The starting design was a 72-residue helical minibinder, modelled against the bacterial ubiquinone/menaquinone biosynthesis methyltransferase UbiE.

Target sequence: MSDKSNKKFWDKFAKLYASFMKKDKDVYDKVCGYINPHLSKDMNVLELACGSGQLSFNLSKYTKSWIATDFSKQMIFEARKHGEYENLVFEIADATSLIYADDKFDCVVIANALHIMPEPEKAMKEIYRVLKPNGTLFAPTFLWKEGKQSKIIKSLMSIVGFKMYKEWDKKQFQDFTHEYGFSVAEMKLVNGGLAPVGVMIAYKK

Starting design: SPNAAELLALAPEARKHYKAGDPKSFSETLMKIPPVLKKVVKEMGYTDEERNQIIRDFFGLHKMLLDGMRFM

Co-folded model of the target and the binder:
């Protein structure tokens, strides 16, 4: 009796997890689709907070060179296990204190990171510094204030002590981006589940 | 409620592993939540669709919390 109920729950749980994974993949595909048309084989790109390289492996093939970075040594180790292309390298880097020269990159990509990092202001300053004049920033970001999170989900966040350093709506994220020297060209919204993802495309002024 | 108390009882262990930056132990602790969460949402009278969405949102939250640990 309880075994049947538990089995029914875990069967449904597995289906819901598969549904989540499909949705998560659809979000990544849409984000890549919005960024891809802006890339070219002439571009040198820096990616920050690349994780295990999901965007890196998809988008790097459209560019001249792609340096994918993450602060986590373990994430870089995992990313390297999936392979490398000739023009794609993975490095450990702190987005708030980059080792790269001023005006080095045509594009910077930072996805799903600015809202949860402790010092996004410092990261924005470094992004501005390493971008060439008129260089492009691609920053897909969860717009937490645009979402509808249940009381249960908000309680779970509080219980584990998770701090989301930036809870932005679209206008707040645009204003933040403008404050650090960028001109926002567009920000298409993708349904990200917990909140929309604003696929921000901005230029270094 | 006893189910809500059970959910809250997982908090110290989850917080400990999160603060330690231990994603494996954190995930193991977090995966104890769904059976308790099922009971809590049933008590609150959510529709089937609402319960399913809360559980999908839980998976999204778990992923986001793991992502946040990378910056600790």
């Amino acid at each position: 009796m309880s075994d049947k109920s538990n089995k029914k729950f875990w069967d449904k749980f597995a289906k819901l997890y598969a549904s989540f994974m499909k949705k998560d993949k659809d979000v990544y595909d849409k984000v890549c689709g919005y960024i891809n048309p802006h890339l070219s084989k002439d571009m040198n790109v820096l990616e920050l907070a690349c994780g295990s390289g999901q965007l890196s492996f998809n988008l790097s093939k459209y560019t001249k060179s792609w340096i994918a970075t993450d602060f986590s040594k373990q994430m870089i180790f995992e990313a390297r296990k999936h392979g490398e292309y000739e023009n794609l390298v993975f490095e450990i880097a702190d987005a708030t204190s980059l080792i790269y020269a001023d005006d080095k990159f045509d594009c910077v990509v930072i996805a799903n990171a600015l809202h949860i990092m402790p010092e996004p202001e410092k990261a924005m300053k470094e992004i501005y510094r390493v971008l060439k004049p008129n260089g492009t920033l691609f920053a897909p970001t969860f717009l937490w204030k645009e979402g509808k999170q249940s009381k249960i989900i908000k309680s779970l966040m509080s219980i584990v002590g998770f701090k989301m350093y930036k809870e932005w709506d679209k206008k707040q994220f645009q204003d933040f981006t403008h404050e650090y020297g960028f001109s926002v060209a567009e920000m298409k919204l993708v349904n990200g589940g917990l909140a929309p993802v604003g696929v921000m495309i901005a230029y270094k002024k | 409620s006893p189910n809500a108390a059970e959910l809250l009882a997982l908090a110290p262990e989850a917080r400990k592993h999160y603060k330690a930056g231990d994603p494996k132990s954190f995930s193991e602790t977090l995966m104890k939540i769904p059976p308790v969460l099922k009971k809590v949402v049933k008590e609150m009278g959510y529709t089937d669709e609402e319960r399913n969405q809360i559980i999908r949102d839980f998976f999204g939250l778990h992923k986001m919390l793991l992502d946040g640990m990378r910056f600790m």

All structures and binding effects described here were computed, and none is an experimental finding.

All three binder helices met a largely hydrophobic stretch of the target from Ile152 to Phe162. Helices 2 and 3 also covered the target's helical face from Phe9 to Phe20, and the end of helix 3 reached target Asp70, Met75 and Ile116. Each candidate made one replacement in the incumbent, the best design so far, and was compared with it.

## Candidate 1: R56L

Binder Arg56, in helix 3, rested against target Leu16. With leucine there, the candidate scored about level with the incumbent and was set aside. Leu56 kept that contact and added target Phe20. Leucine suits such nonpolar neighbours, but the extra contact brought no clear predicted benefit.

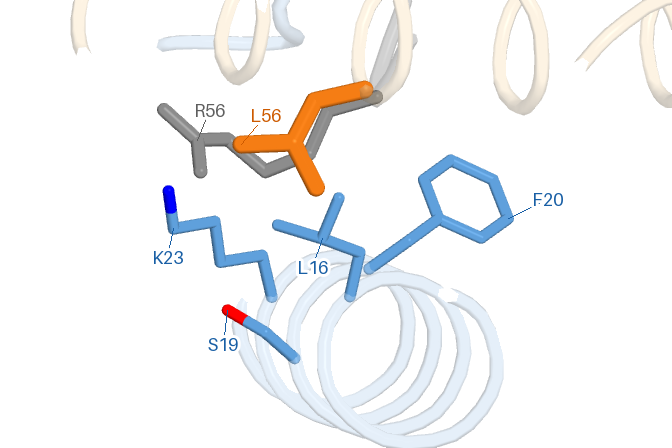
R56L beside target Leu16 and Phe20, with the old side chain in gray, the new one in orange and target residues in blue. Here and below, any dashes link polar atoms that lie close in one sampled model; the description keeps to bonds found in a majority of the models.

## Candidate 2: R70Q

Near the end of helix 3, binder Arg70 formed a salt bridge with target Asp70 and lay against Met75. The predicted effect of glutamine was neutral, so arginine stayed. Gln70 retained only the methionine contact, suggesting that the charge pair contributed little on balance.

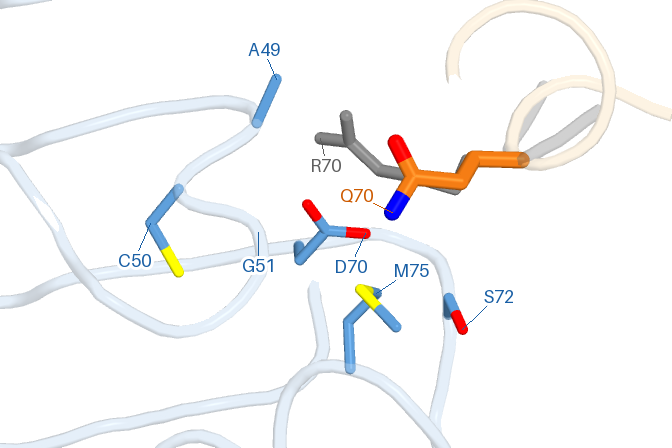
R70Q with target Asp70, Ser72 and Met75.

## Candidate 3: R56I

Isoleucine replaced binder Arg56, the neighbour of target Leu16. The modelled interface neither improved nor deteriorated appreciably, and the incumbent stood. Ile56 touched target Leu16 and Phe20, while binder Met64 lost target Phe162. As with leucine, a more hydrophobic side chain seemed to offer little here.

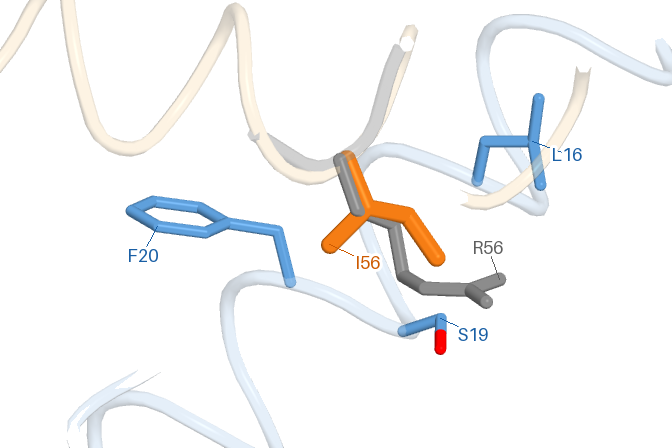
R56I near target Leu16, Ser19 and Phe20.

## Candidate 4: R51Q

Binder Arg51, in helix 3, had no lasting contact with the target. Glutamine was computed to be roughly equivalent and was not kept. Gln51 was just as detached, which probably explains the tolerance. Elsewhere, target Phe13 exchanged binder Phe59 for Lys38, and binder Leu8 lost target Ile159.

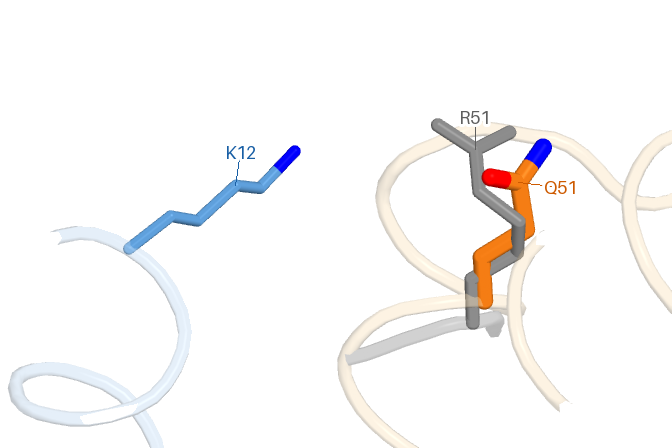
R51Q with target Lys12.

## Candidate 5: G60I

In helix 3, binder Gly60 only grazed target Phe20 and Leu194. Replacing it with isoleucine made little predicted difference, and glycine remained. Ile60 settled against both residues, but binder Leu8 lost target Ile159 and binder Met64 lost target Met164. Those losses may have offset the local gain.

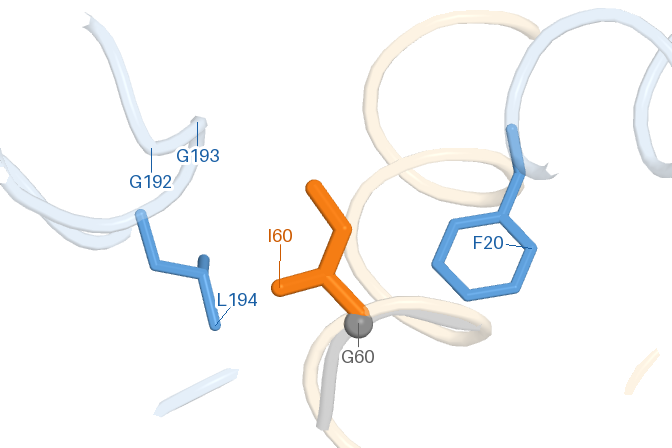
G60I beside target Phe20 and Leu194.

## Candidate 6: G60Y

Tyrosine took the place of binder Gly60, with its faint contacts to target Phe20 and Leu194. This candidate scored alongside the incumbent without displacing it. Tyr60 spread across target Phe20, Gly192, Gly193 and Leu194. Taken with isoleucine, this suggested a site with room for bulk but little reward for filling it.

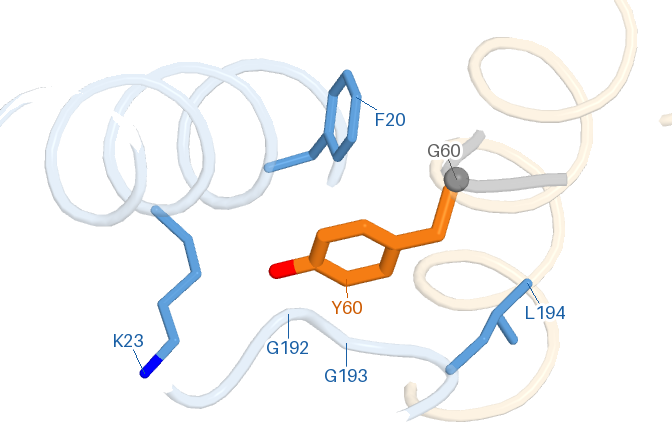
G60Y with target Phe20, Gly192, Gly193 and Leu194.

## Candidate 7: P35E

Binder Pro35, in helix 2, leaned on target Trp10. Glutamate left the modelled interface about as good as before and was not adopted. Glu35 preserved the contact and added a hydrogen bond to the tryptophan. Binder Met64 traded target Met164 for His115 and Tyr165, and binder Phe71 lost target Ile116. The hydrogen bond may only have repaid the cost of taking water away from a charged group.

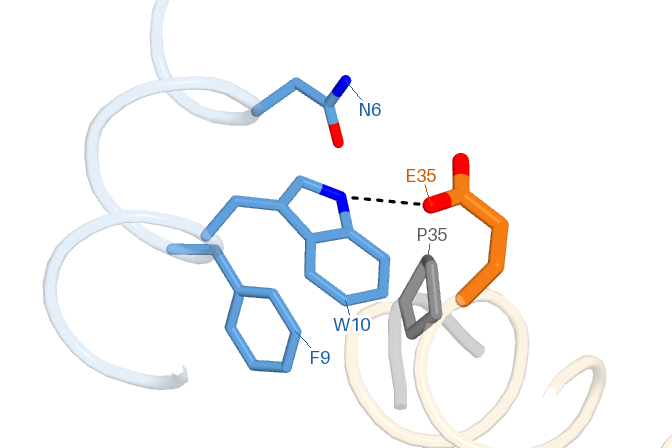
P35E near target Asn6, Phe9 and Trp10.

## Candidate 8: L65I

Binder Leu65, in helix 3, sat against target Val160 and Phe162. The predicted effect of isoleucine was positive, and this candidate became the incumbent. Ile65 touched only target Phe162, while binder Tyr18 gained target Gly161. Isoleucine is the same size as leucine but branches closer to the backbone, so a change of shape may have let the binder fit better around this target loop.

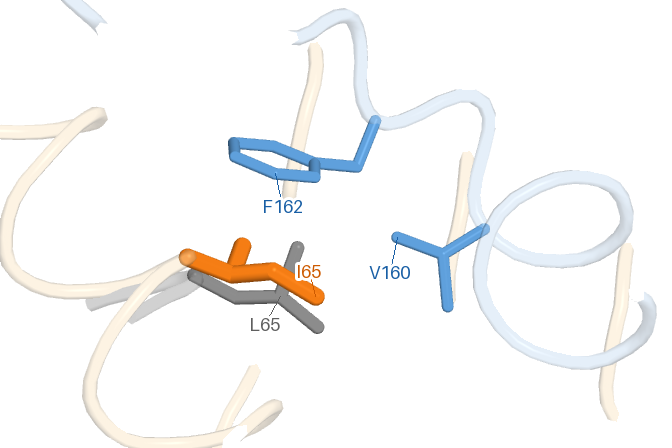
L65I beside target Val160 and Phe162.

## Candidate 9: R70N

In the new incumbent, binder Arg70 paired with target Asp70, hydrogen-bonded to the backbone of Ala49 and touched Ser72 and Met75. Asparagine scored about the same, leaving arginine in place. Asn70 kept the serine and methionine contacts but lost the salt bridge and hydrogen bond. Like glutamine, it implied that positive charge was dispensable here.

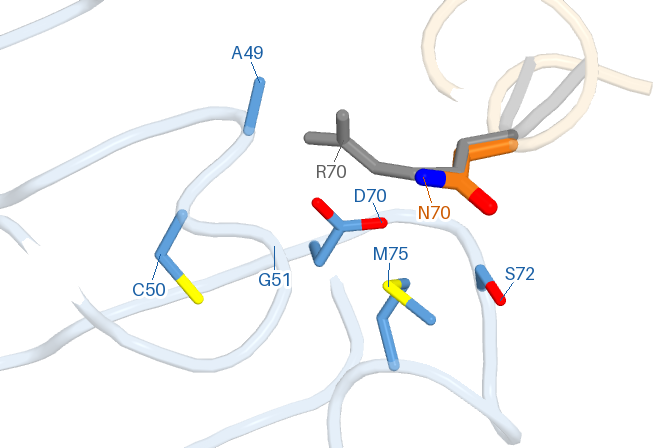
R70N with target Ala49, Asp70, Ser72 and Met75.

## Candidate 10: L30M

Binder Leu30, in helix 2, just brushed target Val160. With methionine, the modelled interface improved, and L30M was carried forward with L65I. Met30 itself still made only a glancing contact, so direct packing did not explain the result. Elsewhere, binder Leu37 gained target Leu156, and binder Pro12 took over from Leu8 against target Ile159. The flexible, unbranched methionine may have allowed the helices to settle differently.

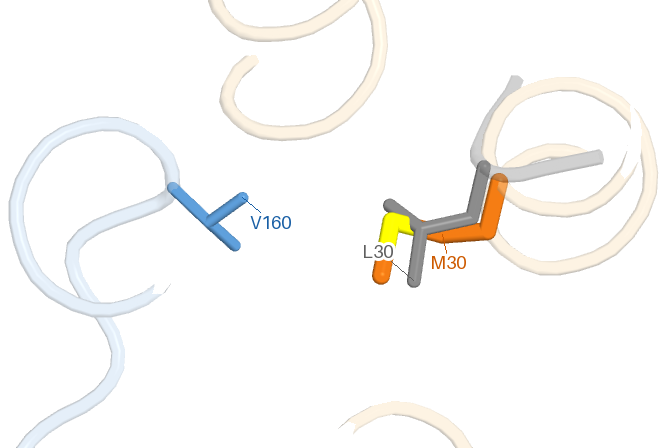
L30M near target Val160.

## Candidate 11: D48E

Early in helix 3, binder Asp48 had no consistent target partner. Lengthening it to glutamate was computed to be neutral, and the incumbent held. Glu48 lay against target Lys12 and formed a salt bridge with it. Competition from water and the cost of ordering two flexible side chains may have cancelled the benefit.

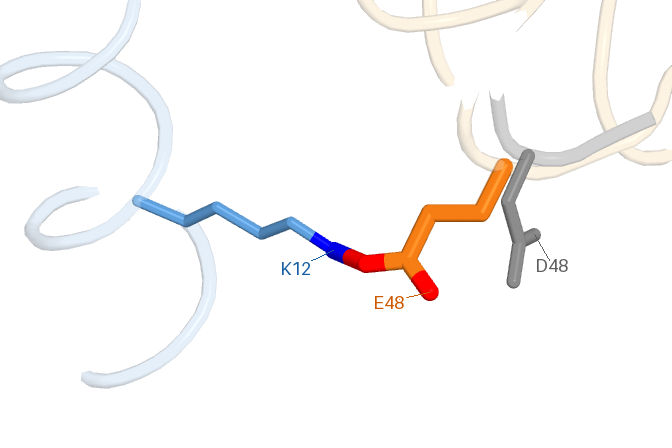
D48E with target Lys12.

## Candidate 12: D67P

Binder Asp67, in helix 3, lightly touched target Ile116. The predicted effect of proline was strongly negative, and the replacement was rejected. Pro67 made no persistent target contact, and binder Phe71 lost target Ala113, although binder Lys63 gained a salt bridge with target Asp24. Proline lacks the backbone amide hydrogen used in helical bonding, so it probably disturbed the turn that positioned the binder's tip.

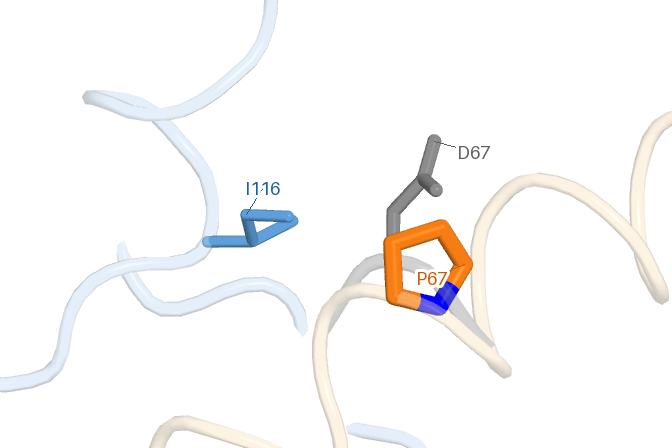
D67P beside target Ile116.

## Candidate 13: K24E

Binder Lys24, in helix 2, did not steadily engage the target. Reversing its charge with glutamate had essentially no predicted effect, so lysine was retained. Glu24 found no partner either, and was probably too far from the target for its charge to matter.

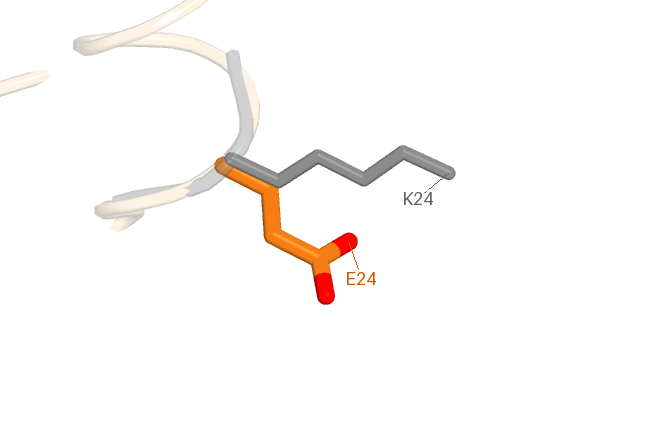
K24E, with no target residue close enough to be drawn.

## Candidate 14: P12L

In helix 1, binder Pro12 rested on target Ile159. The leucine candidate scored above the incumbent and succeeded it. Leu12 kept the contact, and binder Leu8 rejoined it on target Ile159, while binder Pro35 lost target Trp10. Leucine may have helped both by offering more hydrophobic surface and by allowing a more regular helix, effects that this replacement could not separate.

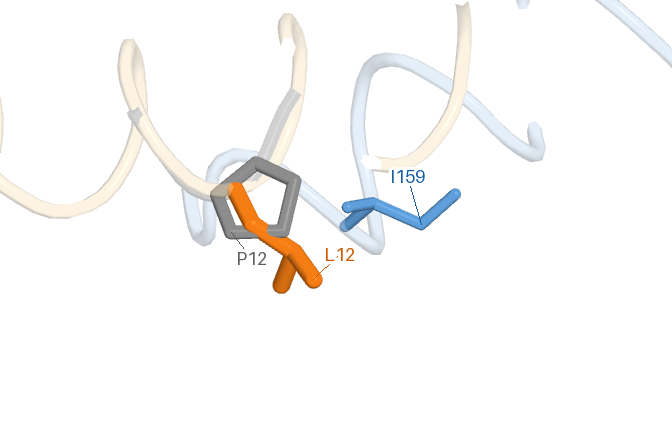
P12L beside target Ile159.

## Candidate 15: D48E

Binder Asp48, still without a regular target contact, was replaced by glutamate in the incumbent that now carried P12L. The modelled interface held level, and aspartate stayed. Glu48 again formed a salt bridge with target Lys12, and binder Pro35 regained target Trp10. In both backgrounds, this charge pair appeared to be worth little.

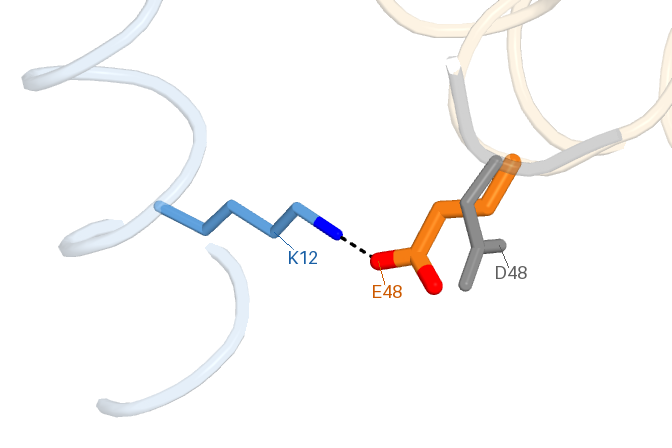
D48E near target Lys12.

## The resulting design

The best design was candidate 14, which combined L65I, L30M and P12L and scored far above the starting design in predicted binding.

Final design: SPNAAELLALALEARKHYKAGDPKSFSETMMKIPPVLKKVVKEMGYTDEERNQIIRDFFGLHKMILDGMRFM

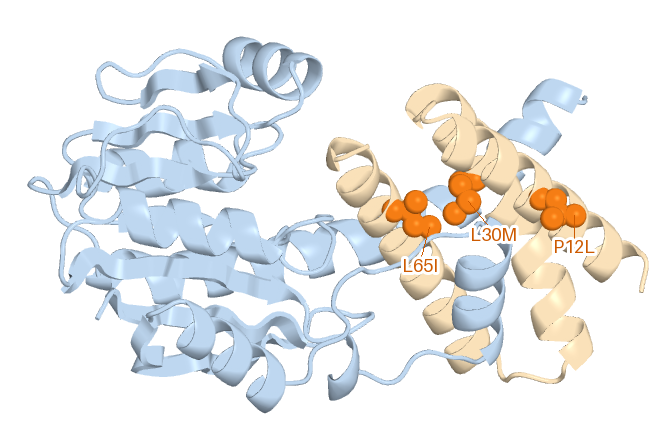
The whole final complex, with the target in pale blue, the binder in pale orange and the side chains changed by P12L, L30M and L65I as orange spheres.

## What the predictions favored

The predictions favored a close hydrophobic fit around target Ile152 to Phe162. In the final model, binder Leu8, Ala11 and Leu12 gathered on target Ile159, whose backbone accepted a hydrogen bond from binder Arg15. The binder's aromatic Tyr18 and branched Ile65 met target Phe162, while binder Leu37, Val41, Ile54, Phe58 and Leu61 covered target Ile152 to Met157. Beyond that stretch, binder Pro34, Ile55 and Phe59 lay along target Phe13 to Phe20, binder Met64 met target Trp144, and binder Phe71 sat against the target loop around Ile116. Most of these positions were never varied, so their roles rest on modelled contacts alone.

Among the replacements tested, the preferred binder side chains were leucine at 12, methionine at 30 and isoleucine at 65, all nonpolar and all near target Ile159 to Phe162. Extra hydrophobic contact at binder positions 56 and 60, or new polar bonds at 35 and 48, brought no clear gain, and position 70 tolerated neutral amides. The replacement to avoid was proline at binder position 67, where the predictions appeared to favor an unbroken helix.